A small helical binder for a nuclear transport factor 2 family protein

A glycine at the end of a short helix leaves a patch of this target's backbone uncovered, so a binder can come right up to the main chain. The target is a nuclear transport factor 2 family protein from Steroidobacteraceae, and the site runs from that helix across neighbouring strands. All structures here are models, and their consequences for binding are estimates that no experiment has checked.

The target sequence is MQGNSQISAVVDRYFEGLYKGDVDLLRSVFHPQAQLFGEVRGKPYHNTLDGYLTAVAGRPSPHAKAEPFEMQLLSVEVVNQVASVRARCPMLGLIYIDFLSLANDGTGWRIVNKTFTHVDA

The starting binder, 81 residues long, is NPPRPTADEIRRLLREFARRYYRYEERRRREGEGGSAEEAAAELAELRRERRRLVRLARQLDGDESREVLREIANVLTPHN

The predicted pose of the binder on its target:
Amino acid sequence: MQGNSQISAVVDRYFEGLYKGDVDLLRSVFHPQAQLFGEVRGKPYHNTLDGYLTAVAGRPSPHAKAEPFEMQLLSVEVVNQVASVRARCPMLGLIYIDFLSLANDGTGWRIVNKTFTHVDA
Amino acid sequence: NPPRPTADEIRRLLREFARRYYRYEERRRREGEGGSAEEAAAELAELRRERRRLVRLARQLDGDESREVLREIANVLTPHN
Repeated sequence: MQGNSQISAVVDRYFEGLYKGDVDLLRSVFHPQAQLFGEVRGKPYHNTLDGYLTAVAGRPSPHAKAEPFEMQLLSVEVVNQVASVRARCPMLGLIYIDFLSLANDGTGWRIVNKTFTHVDA
Repeated sequence: NPPRPTADEIRRLLREFARRYYRYEERRRREGEGGSAEEAAAELAELRRERRRLVRLARQLDGDESREVLREIANVLTPHN
């Protein structure tokens, strides 16, 4: 029961971090060893958390660009101490679809993998 | 001879490179065709030189770390959430 609401709380902080470009907030919801995989405009993407946060810190955030906040949690599946989340994140000119894997190792729920693509409106 | 930078120092330089690039792009967008083409070309050339410098520095890192930072350089301007 409460695992689903704990996951939603982590995802809400993730969305706030994306929207504000808040590197500290994003780092707090990711596992330090998290991997990011995906595709953007047909090209494979792979980064570590440090590389991802370097890119976030270097670009204008959606908030800085006065974009509306339109991030949406689409689904949550929880089995014991692992979870899978889908999210829709319209931002910075694209509509991203995230597949997030989360785990709780006793110190809290953290995103251990972000796999993403983008779709047309 | 100056000490070789760490991965963290390269990431700091990469972050600053990205900030400079996005400021350059925003200026180009705002100015359109009314801006100085010579100044824009010079600034883009400096950005490209800095990117090449960061690649050279990353190649000096040990094995796995070098590959990781080179990937970060390649991705720093890639759209993502």

The glycine is target Gly58. Binder helix 1 lies along the target helix from Asp50 to Gly58, while helix 3 meets the stretch from Tyr45 to Ala55. The binder's tail reaches in among target Tyr52, Tyr96, Lys114 and Phe116. Each mutant is compared with the parent, the best design up to that point, which is initially the starting binder.

Ala18→Gly + Tyr22→Trp, both in helix 1, is predicted to bind much more weakly. In the parent both residues rest on target Gly58, and Tyr22 also covers Arg59 and Pro60. The mutant has no reliable modelled placement on the target. Removing a methyl group while enlarging a nearby ring may spoil a close fit, but the pair does not separate the two effects.

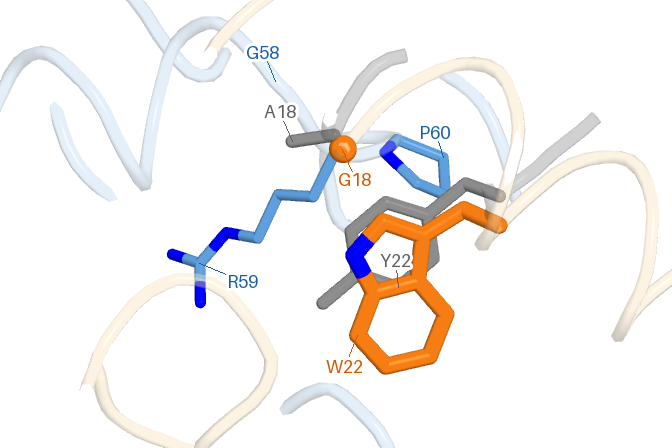
Ala18→Gly and Tyr22→Trp near target Gly58, Arg59 and Pro60, with old side chains gray, new ones orange and target residues blue. These views use one predicted model apiece and draw its polar contacts as dashes; the discussion ignores those that don't recur across predictions.

Arg11→Tyr + Asn75→Leu gives much weaker predicted binding. Arg11, in helix 1, lies against target Asp50. Asn75, in helix 3, touches Tyr45 and hydrogen-bonds to the backbone of His46. The substitutions remove a positive charge beside an acid and an amide beside a strand. Either loss could matter, and the model finds no convincing complex.

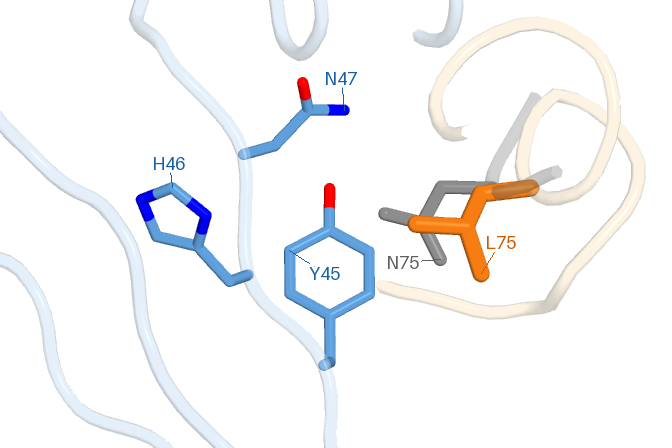
Asn75→Leu beside target Tyr45, His46 and Asn47.

With Ser66→Ala in helix 3, predicted binding is about the same. Neither residue makes lasting contact with the target, so the hydroxyl has no evident job at the interface. The parent stays.

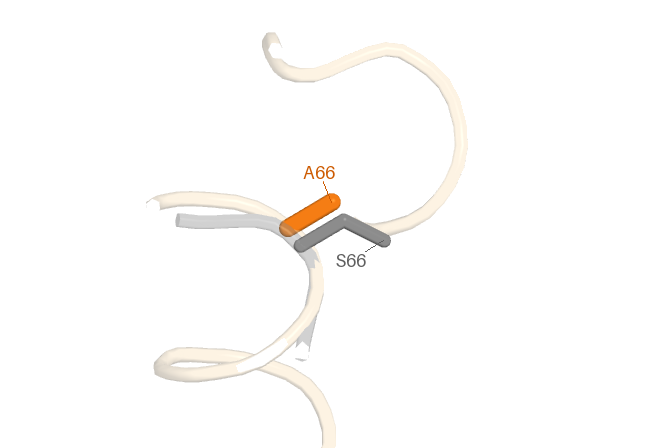
Ser66→Ala, with no target residue near enough to draw.

Arg11→Lys + Asn81→Met is expected to bind far more weakly. Asn81, the binder's last residue, lies against target Met91 and Tyr96. Its side chain hydrogen-bonds to Asp98 and Lys114, and its backbone to Tyr52 and Lys114. Methionine is longer and lacks the amide, while lysine at 11 keeps the charge near Asp50 but changes its reach. No dependable complex emerges to show which matters more.

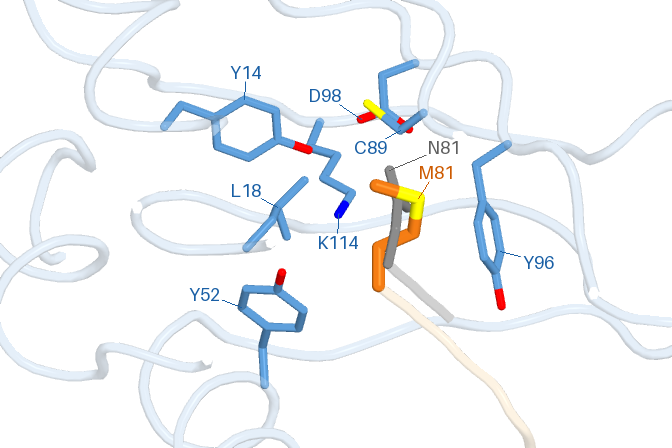
Asn81→Met among target residues including Tyr52, Tyr96, Asp98 and Lys114.

For Arg11→Leu + Asn75→Phe, the prediction is again much weaker binding, and the binder's position becomes uncertain. Hydrophobic side chains can neither complement target Asp50 nor hydrogen-bond to the His46 backbone. Every mutant that replaces Arg11 has so far fared badly, but each carries a second substitution, so the arginine is not shown to be essential.

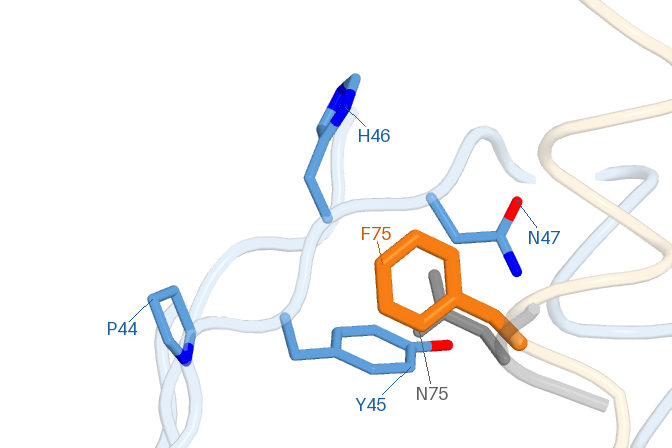
Asn75→Phe next to target Pro44, Tyr45, His46 and Asn47.

Arg19→Tyr, in helix 1, is predicted to bind more weakly. The arginine side chain hydrogen-bonds to the backbone of target Ala57 and lies over Gly58. Tyrosine loses both interactions, leaving only the main-chain hydrogen bond to Gly58. The end of a helix exposes carbonyl oxygens, and a long, flexible donor probably reaches them more easily than a stiff ring can.

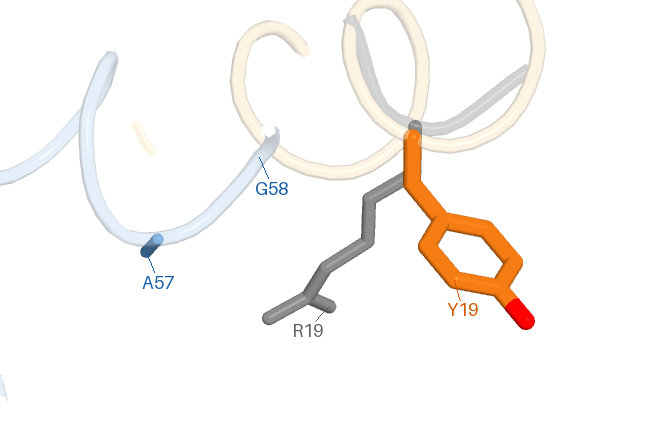
Arg19→Tyr beside target Ala57 and Gly58.

On its own, Ala18→Gly weakens predicted binding. Alanine sits against target Gly58, whereas glycine only grazes it. Binder Tyr22 also loses touch with Gly58, and binder Val76 with Ala55. The methyl group seems to help seat this parent, although glycine's tendency to loosen a helix could also contribute.

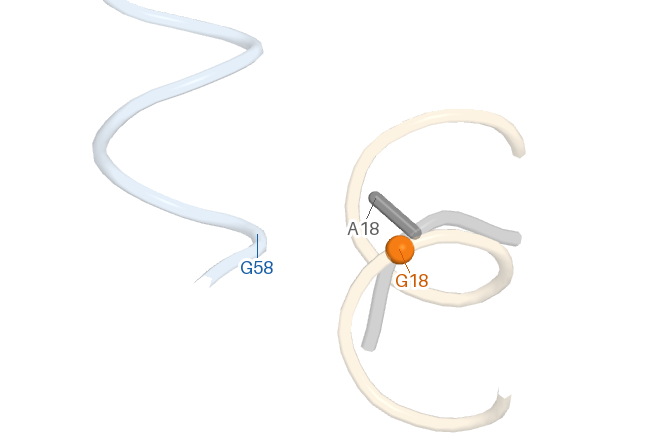
Ala18→Gly opposite target Gly58.

Tyr22→His + Arg71→Gly leaves predicted binding essentially unchanged. Histidine still covers target Arg59 and Pro60 but no longer reaches Gly58. In helix 3, glycine gives up the arginine's packing and hydrogen bond with target His46, and binder Thr78 slips off Val40. These contacts appear dispensable here, unless a hidden gain offsets them. The parent is retained.

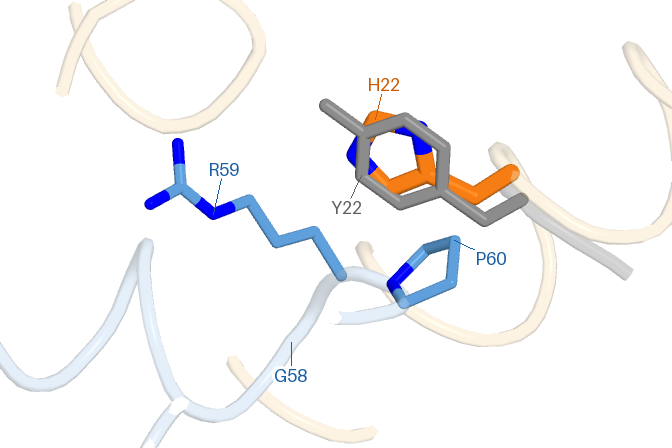
Tyr22→His near target Gly58, Arg59 and Pro60.

Arg15→Trp + Asn81→Tyr is predicted to bind much more weakly. Arg15, in helix 1, rests on target Ala57, and Asn81 occupies the partly polar recess by Asp98 and Lys114. With a large ring at each position, the binder has no well-defined place on the target. Crowding is a plausible cause at either spot.

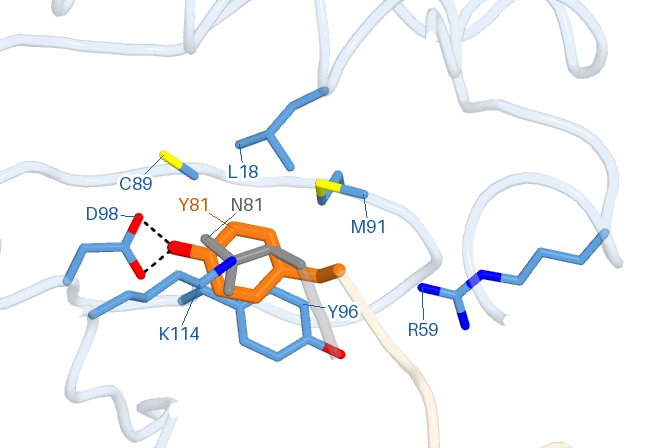
Asn81→Tyr among target residues including Met91, Tyr96, Asp98 and Lys114.

Arg15→Val is predicted to bind much more tightly. Where arginine touches only target Ala57, valine touches both Thr54 and Ala57. Their methyl groups form a small nonpolar patch, which a short branched side chain can probably cover without the cost of immobilising a long, charged one. Binder Arg29 also comes near target Lys65, a pairing of like charges that is unlikely to help. This mutant becomes the parent.

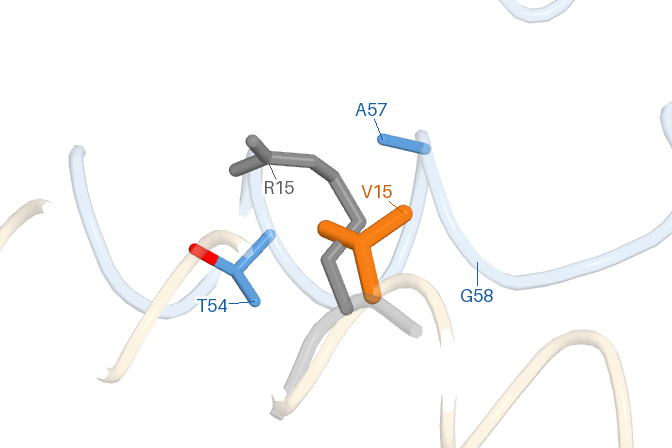
Arg15→Val by target Thr54, Ala57 and Gly58.

Thr78→Arg + Asn81→Pro, both in the tail, gives tighter predicted binding. Threonine touches target Val40 and Tyr45. Arginine keeps Tyr45, lies along Lys43 despite their shared charge, and hydrogen-bonds to the backbones of Lys43 and Pro44. Proline gives up the asparagine's side-chain hydrogen bonds and its contact with Met91, but keeps the backbone bonds to Tyr52 and Lys114 and nestles against Tyr96, Asp98, Lys114 and Phe116. Elsewhere, binder Glu68 stops packing against Thr48.

The gain could come from the new hydrogen bonds, from a compact ring that stiffens the tail, or from both. The two substitutions join Val15 in the new parent.

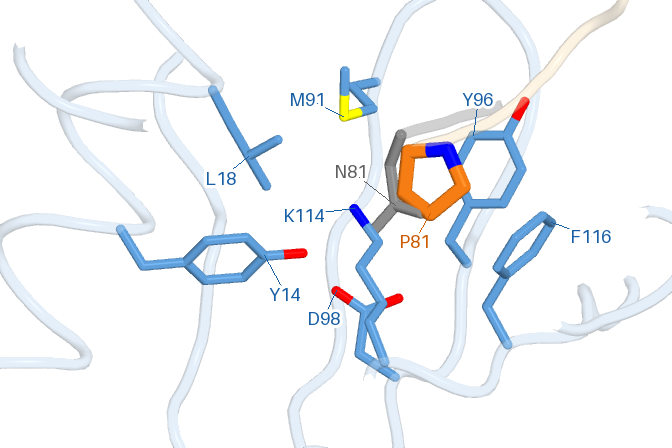
Asn81→Pro among target residues including Tyr96, Asp98, Lys114 and Phe116.

Ala18→Gly + Ala74→Glu is predicted to bind about as tightly as this parent, and is not kept. Glycine again scarcely reaches target Gly58. In helix 3, Ala74 has no steady partner, and glutamate only brushes target Lys43. Binder Arg11 gains a salt bridge to Asp50, and Glu68 packs on Thr48 again. The earlier cost of Gly18 is absent, perhaps because the interface is now better supported or because the glutamate compensates.

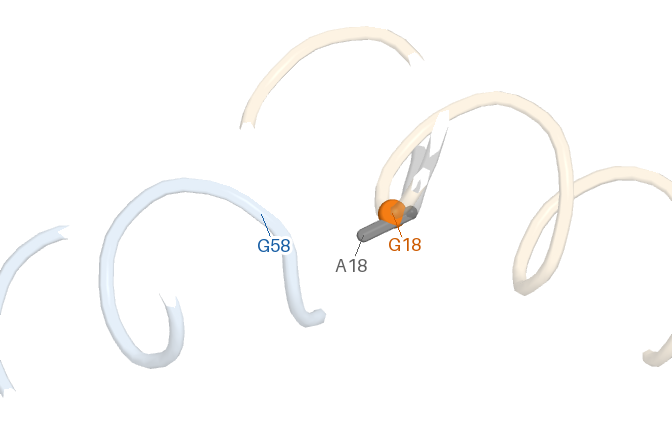
Ala18→Gly facing target Gly58.

Weaker binding is predicted for Tyr22→Trp + Arg78→Ile. Tryptophan keeps target Arg59 and Pro60 but loses Gly58. Isoleucine keeps Tyr45 but loses the contact with Lys43 and the hydrogen bonds to the Lys43 and Pro44 backbones. Since His22 also lacks the Gly58 contact at no apparent cost, the lost hydrogen bonds are a reasonable suspect, though tryptophan's bulk cannot be excluded.

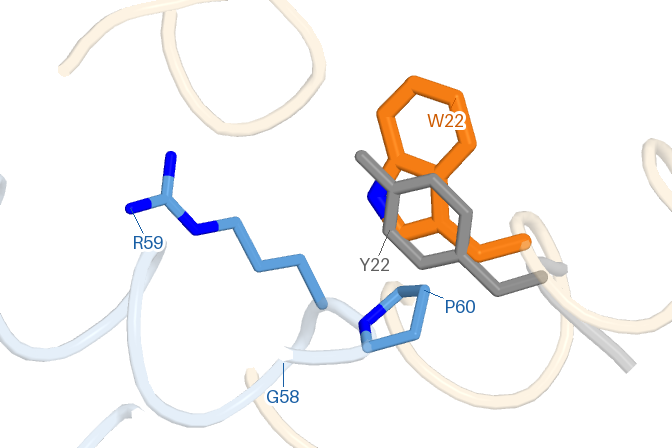
Tyr22→Trp near target Gly58, Arg59 and Pro60.

Val15→Ile + Tyr22→Lys is also predicted to bind more weakly. Isoleucine touches target Thr54 and Ala57 just as valine does, and lysine stays on Arg59 and Pro60 while leaving Gly58. Binder Glu68 regains its packing on Thr48. These contacts do little to explain the decline. Lysine trades a flat ring for a positive charge beside Arg59, and isoleucine may be a little large for its patch.

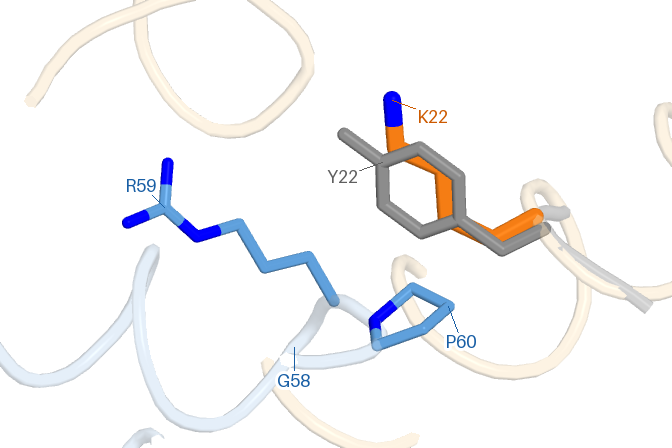
Tyr22→Lys alongside target Gly58, Arg59 and Pro60.

Ala74→Glu alone makes no appreciable difference to predicted binding, so the parent stands. The glutamate skims target Lys43 without forming a salt bridge, and binder Glu68 settles against Thr48. This makes it less likely that Glu74 was compensating for Gly18 earlier. The methyl at 18 may simply matter less in this parent.

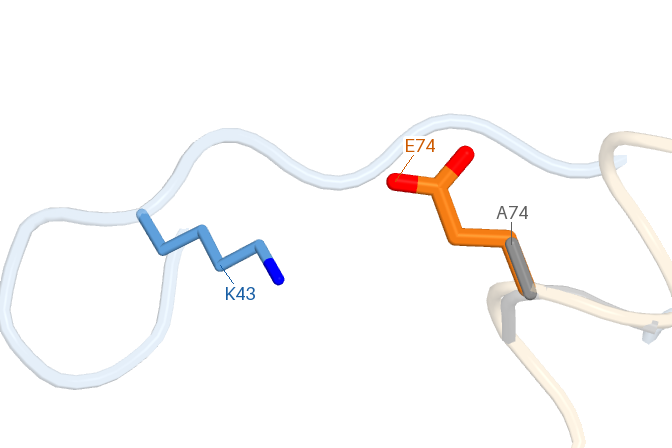
Ala74→Glu near target Lys43.

Glu26→Asp + Ala74→Glu is expected to bind much as the parent does, and is set aside. Position 26, in helix 1, has no steady target partner with either acid, and this time neither does Glu74. The salt bridge from binder Arg11 to target Asp50 reappears, along with Glu68 packing on Thr48. Such contacts evidently come and go without shifting the outcome.

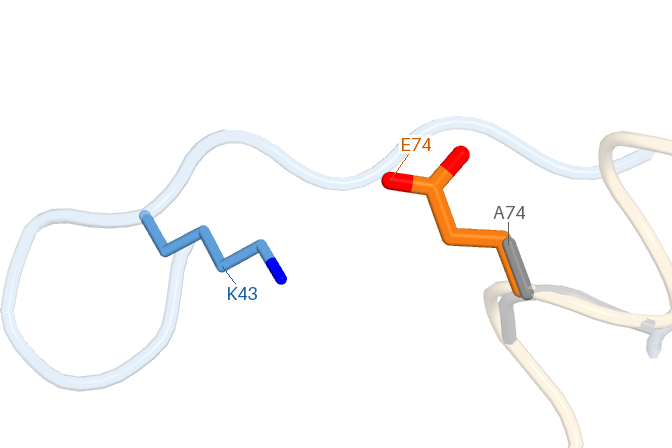
Ala74→Glu with target Lys43.

With Glu68→Gln in helix 3, predicted binding holds steady. Glutamate hydrogen-bonds to target Thr48 but sits near the similarly charged Asp50. Glutamine keeps the hydrogen bond, packs against Thr48 and removes the charge. The lack of benefit suggests that the repulsion is mild, and Glu68 remains.

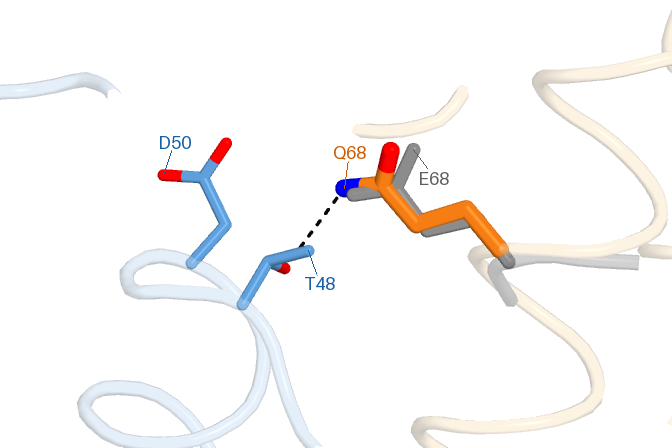
Glu68→Gln beside target Thr48 and Asp50.

The best design overall carries Arg15→Val + Thr78→Arg + Asn81→Pro. It is predicted to bind much more tightly than the starting binder, and its interface is modelled with confidence.

Its sequence is NPPRPTADEIRRLLVEFARRYYRYEERRRREGEGGSAEEAAAELAELRRERRRLVRLARQLDGDESREVLREIANVLRPHP

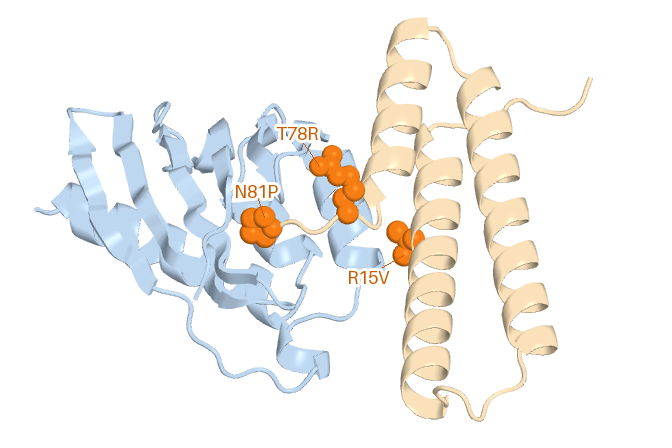
The final complex, with the target pale blue, the binder pale orange and the side chains that differ from the start as orange spheres.

Along the target helix, the predictions favor a close fit. The clearest preference is for a small, branched, nonpolar side chain, valine, at binder position 15 over target Thr54 and Ala57. Arg19 suits the exposed backbone of Ala57. Alanine is the safer choice at 18, opposite Gly58, although its value depends on the parent. At 22, a moderate ring such as tyrosine or histidine appears to suit Arg59 and Pro60.

On the strands, the predictions favor side chains that hydrogen-bond to the target backbone: Asn75 at His46, and Arg78 at Lys43 and Pro44. They also favor a compact last residue, here proline, whose backbone still reaches Tyr52 and Lys114. These preferences come from paired substitutions, as does the case for keeping Arg11 near Asp50. Binder His80 lies against target Tyr45, Tyr52, Ala55 and Phe116 and looks central, but is never varied.

The predictions argue against tyrosine at 19 and, less directly, against large side chains at 15 and 81, hydrophobic ones at 11, 75 and 78, and tryptophan or lysine at 22. The substitutions tried at 26, 66, 68, 71 and 74 make little predicted difference, which suggests that those positions offer more freedom.